Biochemist: How does a small helical binder cover exposed aromatic and aliphatic side chains while satisfying the charges and backbone groups around them? That is the problem at this site on a ToxN/AbiQ family toxin, from a type III toxin-antitoxin system of Lactobacillaceae.

The target sequence is: MNEQLKLYNINPSYVDQLHNLDYRVEKHHGKHSKPYLGIILKINNIHYFVPLSSPQPKHKHMYESLTFVKITNRSQLLSVLNINNMIPVPIDFYHKIDINKISDLKYRDLLNAEQIACRKKARRIIKNAKLIHKFICYEPERHKNINKFCCDFNKLEKYCRKISKEN

The starting 64-residue minibinder is: GIDFDKLTPEEQKALLKLGSMEQKAFSNGDTEKMDAQVGTVFDYAKAVAKKFGLDLKDIEEWIQ

Folding the sequences together gives this model.
Amino acid sequence: MNEQLKLYNINPSYVDQLHNLDYRVEKHHGKHSKPYLGIILKINNIHYFVPLSSPQPKHKHMYESLTFVKITNRSQLLSVLNINNMIPVPIDFYHKIDINKISDLKYRDLLNAEQIACRKKARRIIKNAKLIHKFICYEPERHKNINKFCCDFNKLEKYCRKISKEN
Amino acid sequence: GIDFDKLTPEEQKALLKLGSMEQKAFSNGDTEKMDAQVGTVFDYAKAVAKKFGLDLKDIEEWIQ
């Protein structure tokens, strides 16, 4: 539990390559590198990462679901998790964010609040990630429509394994 | 991607309806019913894309 649900940055060129393979992989257009929530899926020992996305106006009225988790501090929406957009990342392509060393105090405080809020929902996030991964990788014929809504984890994992072998 | 604020009121209303349908679909406790309802979300997304000349991939990114 404590080793899971930490915040990471991911190699931007790697994310761009995943996006070229699957448009559902989020790209980032911000001042700061995009933070990701790190998880480990026990079945394949694969490190998956869920992007923390900035809130948009549509999110205010959305309810949480299998794929959608709100990261709030009190009544303020800090970020959203689209678990269906999680990505596999090989070792050496992700790096833990050392929040205490961030010089931008406003950003540091945001990341601290986001990490705390994510940990409060840890069981839900991990359970939903495992279920979504199972639907796509192990039960694809039974969940054909749900699978279209999610990243193509099999394709992304194939690329992840390729990059792991080359490094 | 979709710039929501530059869409017409009719386009905006359709995308908000699509988001509501998606939210309802993924809130089901029965995974088989959830999959069927996600199917109707994609059917409506295709209809919206065709009606308004929008790129289906852009619409699919919007509802995520």

Structural biologist: All structures and binding effects here come from computation rather than measurement. Each trial is compared with the parent sequence, meaning the best design so far.

Biochemist: Is the combination F26Y, D35L and F42V a gain, a loss or neutral for binding?

Structural biologist: A large predicted loss. In the parent sequence, Phe26 and Phe42 both lie against target Phe149, while Asp35 hydrogen-bonds to the target backbone from Lys144 to Ile146. Leucine's side chain cannot make those bonds, but the variant has no reliable pose, and this trial cannot apportion blame.

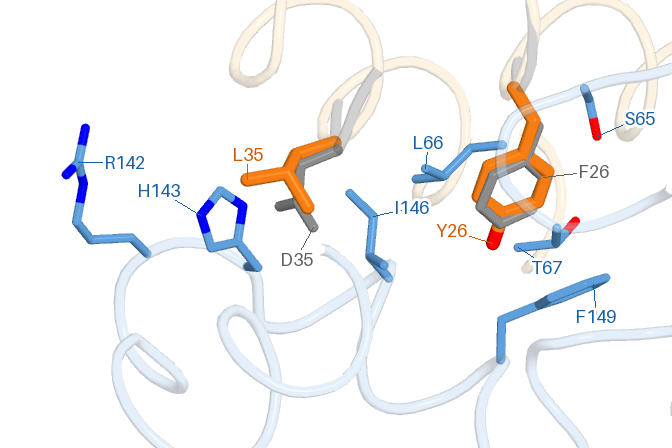
D35L and F26Y laid onto the parent pose near target Leu66, His143 and Phe149, with old side chains gray, new ones orange and target residues blue. Dashes in these pictures mark polar contacts in a single prediction; the text follows the consensus of the predictions, so the two can differ.

Biochemist: Does I63V make the binder stickier?

Structural biologist: No, it is predicted to be about equally sticky, so Ile63 stays. Isoleucine rests on target Phe149, whereas the shorter valine only grazes it and Lys58. Binder Phe4 picks up target Pro57, which may compensate.

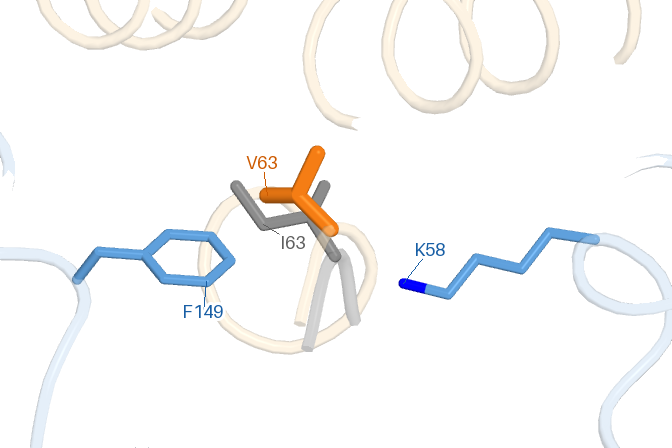
I63V beside target Lys58 and Phe149.

Biochemist: What happens to binding with F42Y?

Structural biologist: It is predicted to improve, and Tyr42 enters the parent sequence. Either ring packs against target Lys148 and Phe149, and binder Gln64 gains a backbone hydrogen bond to target His59. The hydroxyl may suit a partly exposed spot beside a lysine.

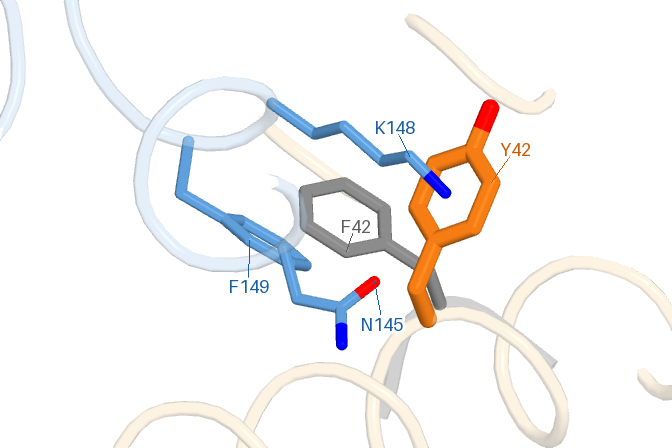
F42Y with target Asn145, Lys148 and Phe149.

Biochemist: Is K57Y a favourable mutation?

Structural biologist: No, it is computed to be unfavourable. Binder Lys57 lies against target Tyr23. A second tyrosine could in principle stack there, but the variant cannot be placed with confidence, so the cause is unclear.

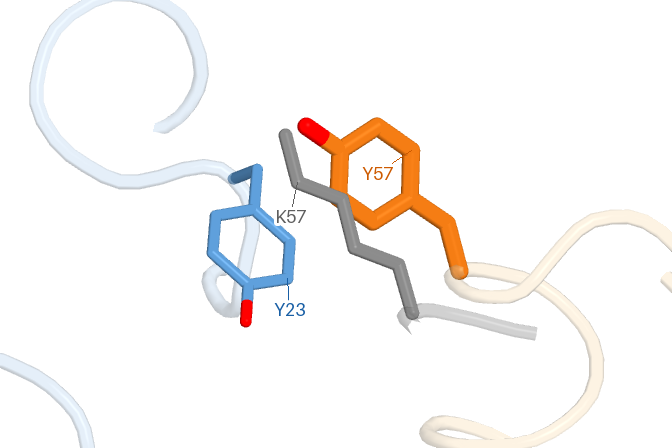
K57Y beside target Tyr23.

Biochemist: Give me a call on F26Y alone: keep, cut or indifferent?

Structural biologist: Cut; predicted binding worsens sharply. Binder Phe26 nestles against target Thr67, Ile146 and Phe149, and tyrosine yields no dependable pose. I infer that this largely nonpolar spot lacks room or a partner for the hydroxyl.

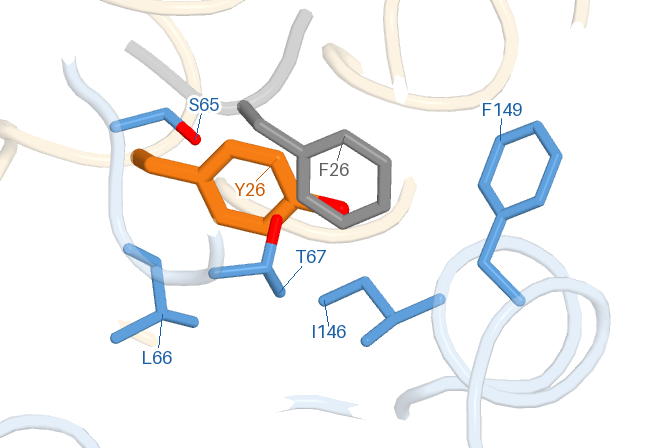
F26Y among target Leu66, Thr67, Ile146 and Phe149.

Biochemist: How would you label M34I: gain, loss or neutral?

Structural biologist: A large loss in the predictions. Binder Met34 spans target Leu66 and Ile146. Isoleucine is also hydrophobic, but it branches near the backbone and may lack methionine's flexible reach. Without a trustworthy pose, that remains conjecture.

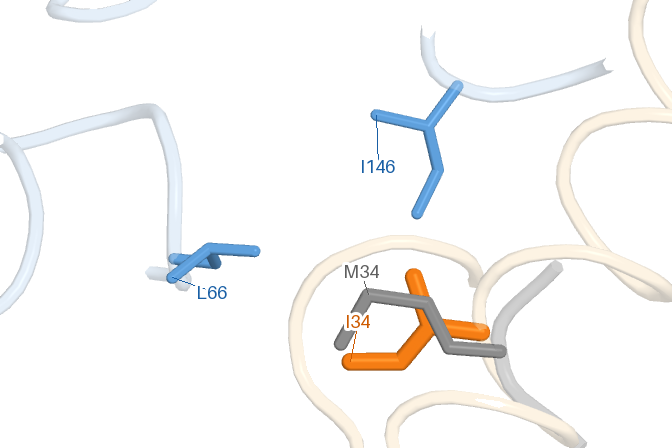
M34I near target Leu66 and Ile146.

Biochemist: Is the binder stickier with V38L?

Structural biologist: Yes, it is modelled as far stickier, and Leu38 is carried forward. It keeps valine's contacts with target Ile146 and Phe149 but leaves Asn145. Binder Met34 and Asp35 stop packing against target Ile146, while Met34 reaches target Phe135 and binder Val41 meets Phe149. The longer side chain probably fills this hydrophobic patch better.

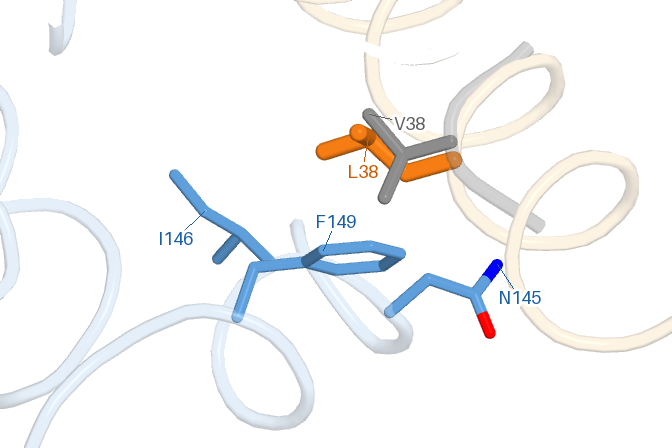
V38L with target Asn145, Ile146 and Phe149.

Biochemist: What becomes of binding when the binder carries F26A?

Structural biologist: It is expected to deteriorate badly. The ring covers target Leu66, Thr67, Ile146 and Phe149, whereas alanine merely brushes Ser65 and Leu66, presumably leaving a cavity. Target Phe149 also loses binder Glu22, though it gains Ile63.

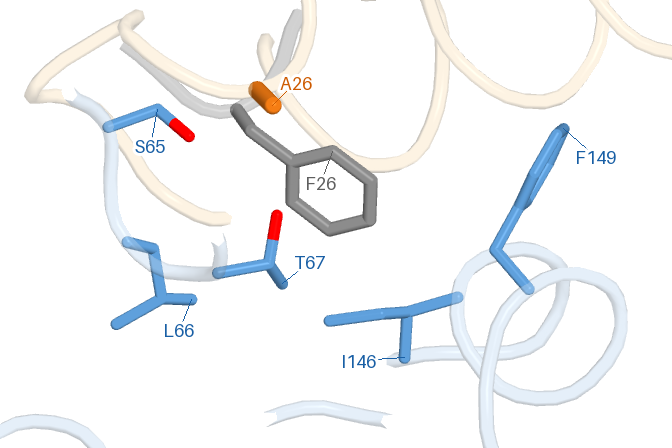
F26A among target Ser65, Leu66, Ile146 and Phe149.

Biochemist: Would E60L be favourable?

Structural biologist: Yes, favourable by prediction, and Leu60 joins the parent sequence. Binder Glu60 hydrogen-bonds to target Tyr23 and forms a salt bridge with Arg24. Leucine trades both for packing against target Phe149, and binder Gln64 loses its bond to target Asn85. Covering the ring may outweigh polar bonds that compete with water.

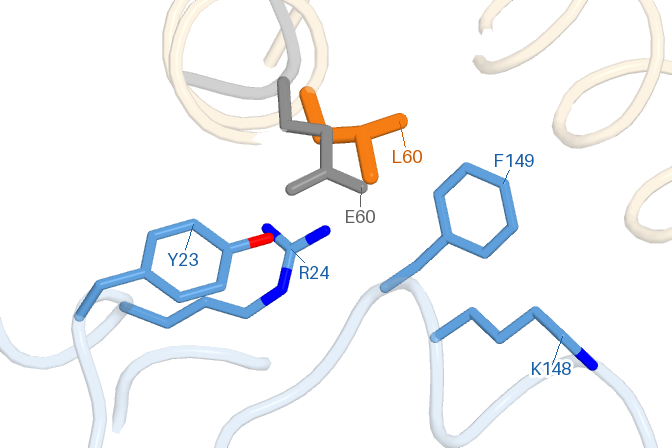
E60L with target Tyr23, Arg24 and Phe149.

Biochemist: Keep, cut or indifferent for G19Q, Q23N and E61K together?

Structural biologist: Keep; computed binding improves, so all three go forward. Binder Gly19 and Glu61 have no steady partners, but Gln19 reaches target Lys58 and Met62, and Lys61 lies along target Tyr23, hydrogen-bonding to its backbone. Binder Asn23 retains glutamine's bond to the backbone of target Tyr63 and adds packing there. No single mutation can take the credit.

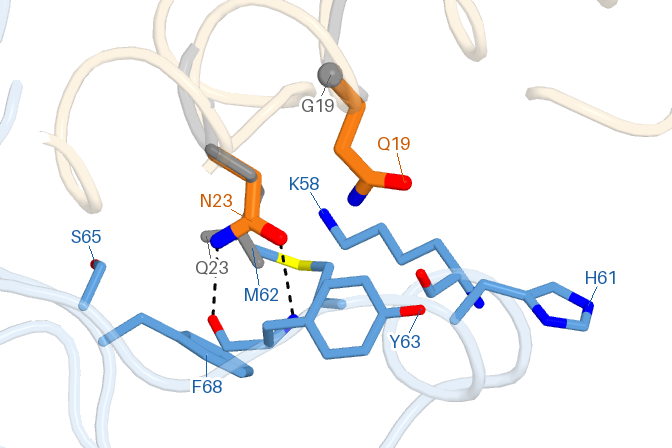
Q23N and G19Q near target Lys58, Met62 and Tyr63.

Biochemist: Is F26I a gain, a loss or neutral?

Structural biologist: A predicted loss. Isoleucine contacts target Ser65, Leu66 and Thr67, but gives up Ile146, Phe149 and the backbone hydrogen bond with Leu66. Hydrophobicity alone seems insufficient without the ring's reach.

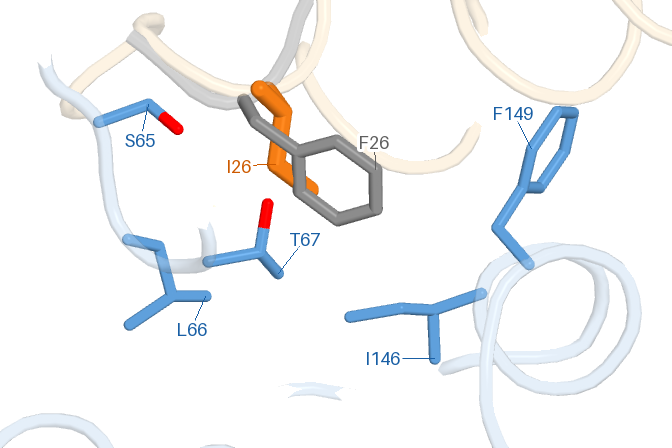
F26I among target Leu66, Thr67, Ile146 and Phe149.

Biochemist: Does S27N make it stickier?

Structural biologist: No, about equally sticky as modelled. Binder Ser27 skims target Glu64 and Ser65. Asparagine packs against Tyr63 and Ser65 and bonds to the Glu64 backbone, perhaps only repaying the cost of shedding water.

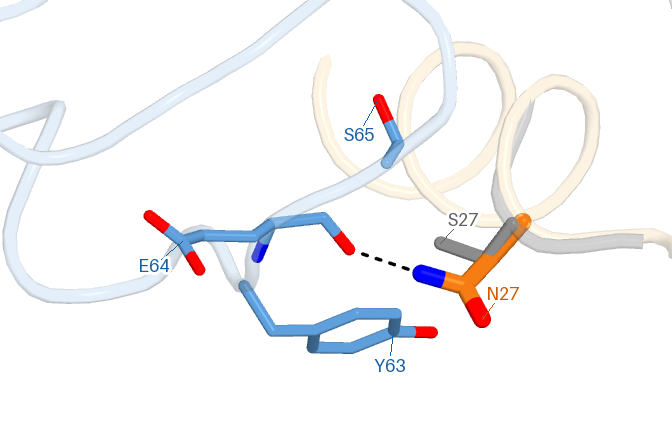
S27N beside target Tyr63, Glu64 and Ser65.

Biochemist: And what happens with S27M?

Structural biologist: Predicted binding stays level. Methionine also settles against target Tyr63 and Ser65, without the hydrogen bond. Neither larger side chain brings a clear benefit, so the binder retains Ser27.

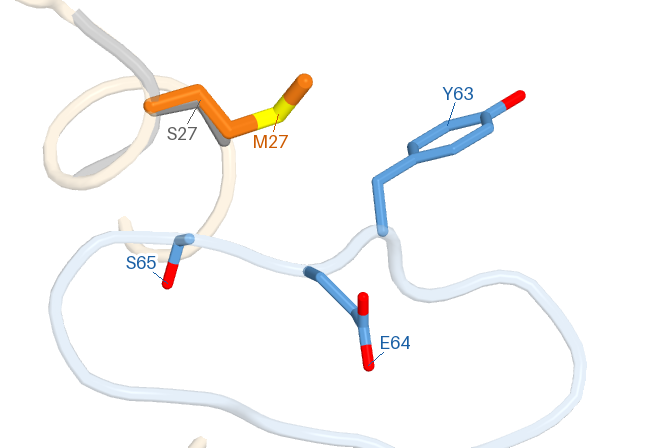
S27M beside target Tyr63, Glu64 and Ser65.

Biochemist: Is Q19L favourable?

Structural biologist: It is computed as neutral and is not adopted. Leucine touches target Lys58 and Met62 as glutamine does, suggesting that the amide is dispensable. New backbone hydrogen bonds from binder Leu60 and Gln64, to target Arg24 and Lys58 respectively, bring no evident advantage.

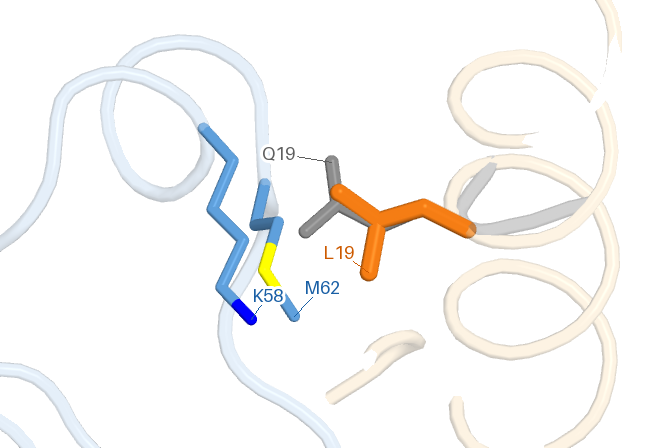
Q19L with target Lys58 and Met62.

Biochemist: What is your call on E22W, L38F and K57I together?

Structural biologist: Cut; modelled binding is far worse. Trp22 still meets target Phe149, Ile57 still meets target Tyr23, and Phe38 adds target Asn145 to leucine's contacts. However, binder Phe26 loses target Phe149 and its backbone bond with Leu66, and binder Gln64 loses its bond to target Arg24. Added bulk may displace Phe26, though no mutation is isolated.

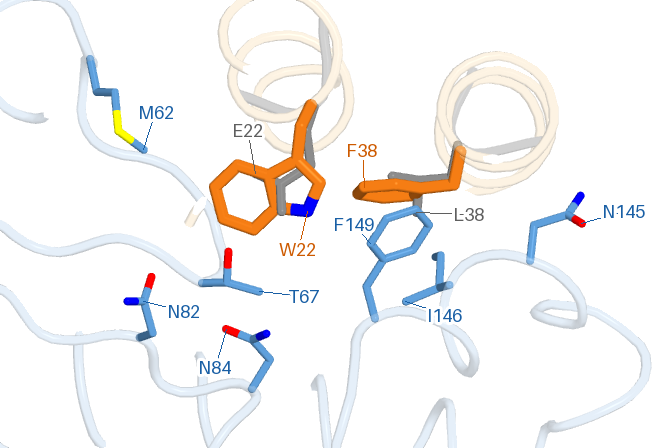
L38F and E22W near target Asn145, Ile146 and Phe149.

Biochemist: Gain, loss or neutral for K57D?

Structural biologist: Neutral in the predictions, so Lys57 remains. Both side chains contact target Tyr23, which now also packs and hydrogen-bonds with binder Asp58. A positive charge appears unnecessary here.

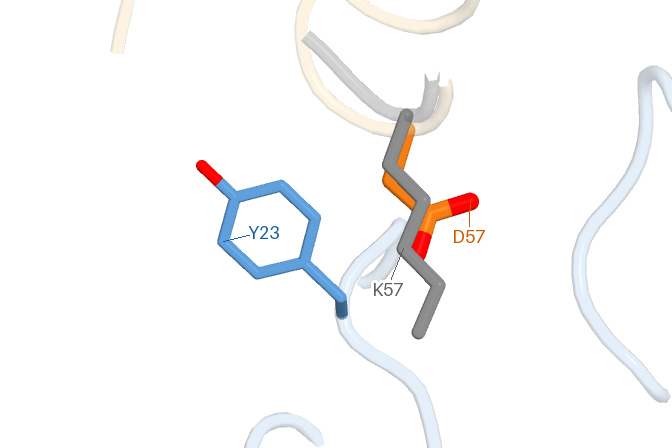
K57D beside target Tyr23.

Biochemist: Would E32D make the binder stickier?

Structural biologist: No, expected binding is about the same, and Glu32 stays. Glutamate scarcely reaches target Arg142, while aspartate forms a salt bridge with it. Water may screen that pair enough to make it worth little.

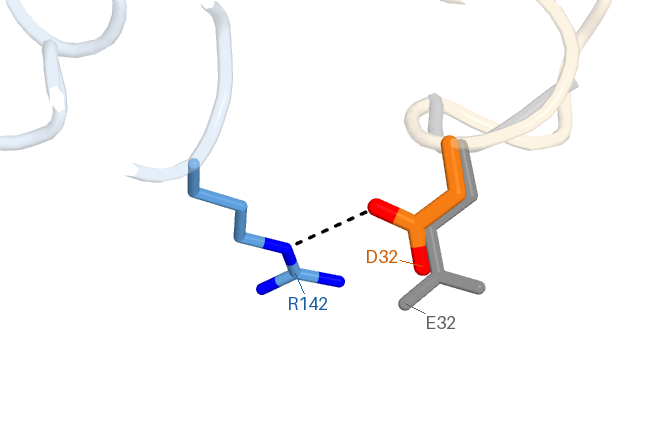
E32D beside target Arg142.

Biochemist: How does binding respond to D35E?

Structural biologist: It is predicted to hold level, so Asp35 is retained. Glutamate preserves the hydrogen bonds to the backbone of target Lys144, Asn145 and Ile146, and binder Thr31 gains target His143. Either carboxylate can plausibly cap the free backbone NH groups where this target helix begins.

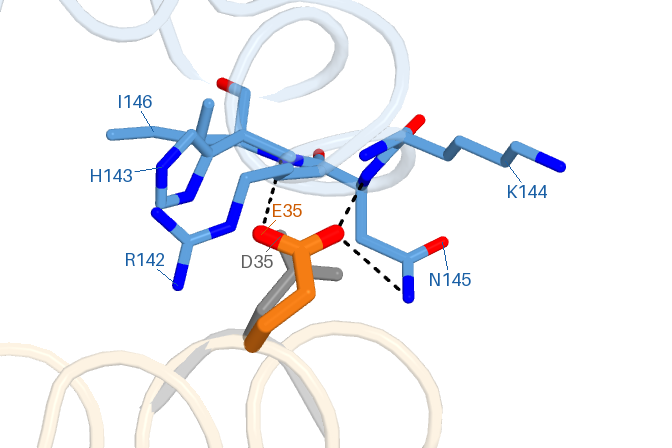
D35E with target His143, Lys144, Asn145 and Ile146.

Biochemist: Is Q19V a favourable change?

Structural biologist: Neither favourable nor harmful, as computed, so Gln19 stays. Valine keeps target Met62 but loses Lys58. Binder Gln64 gains backbone hydrogen bonds to target Lys58 and His59, possibly offsetting that.

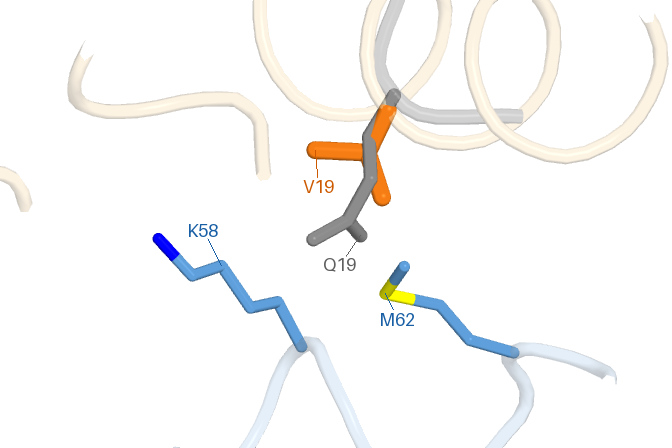
Q19V with target Lys58 and Met62.

Biochemist: Which design is best overall?

Structural biologist: The one carrying G19Q, Q23N, V38L, F42Y, E60L and E61K. It is predicted to bind far better than the start, with a confidently modelled interface.

Its sequence is: GIDFDKLTPEEQKALLKLQSMENKAFSNGDTEKMDAQLGTVYDYAKAVAKKFGLDLKDILKWIQ

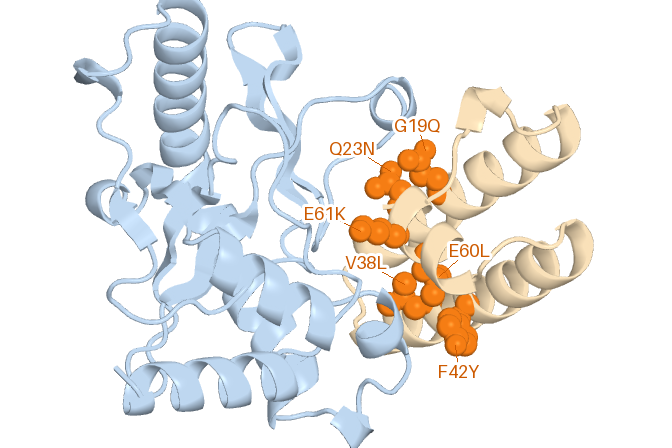
The whole final complex, with the target pale blue, the binder pale orange and side chains that differ from the start as orange spheres.

Biochemist: So what does this target want from a binder?

Structural biologist: The predictions favour closely fitted hydrophobic cover over target Leu66, Phe135, Ile146 and Phe149. On the binder, that means phenylalanine at 26, flexible methionine at 34, leucines at 38 and 60, and tyrosine at 42. Around these, they favour hydrogen bonds to the target backbone, from a carboxylate of either length at 35 and an amide at 23. Gln19, Asn23 and Lys61 are supported as an improvement only as a group.

Binder positions 19, 27, 32 and 63 tolerate the alternatives tried, and extra contacts there need not improve predicted binding. Position 57 accepts either charge, but fares worse with tyrosine. Above all, the predictions argue against shrinking, branching or hydroxylating Phe26, placing isoleucine at 34, or combining Trp22, Phe38 and Ile57.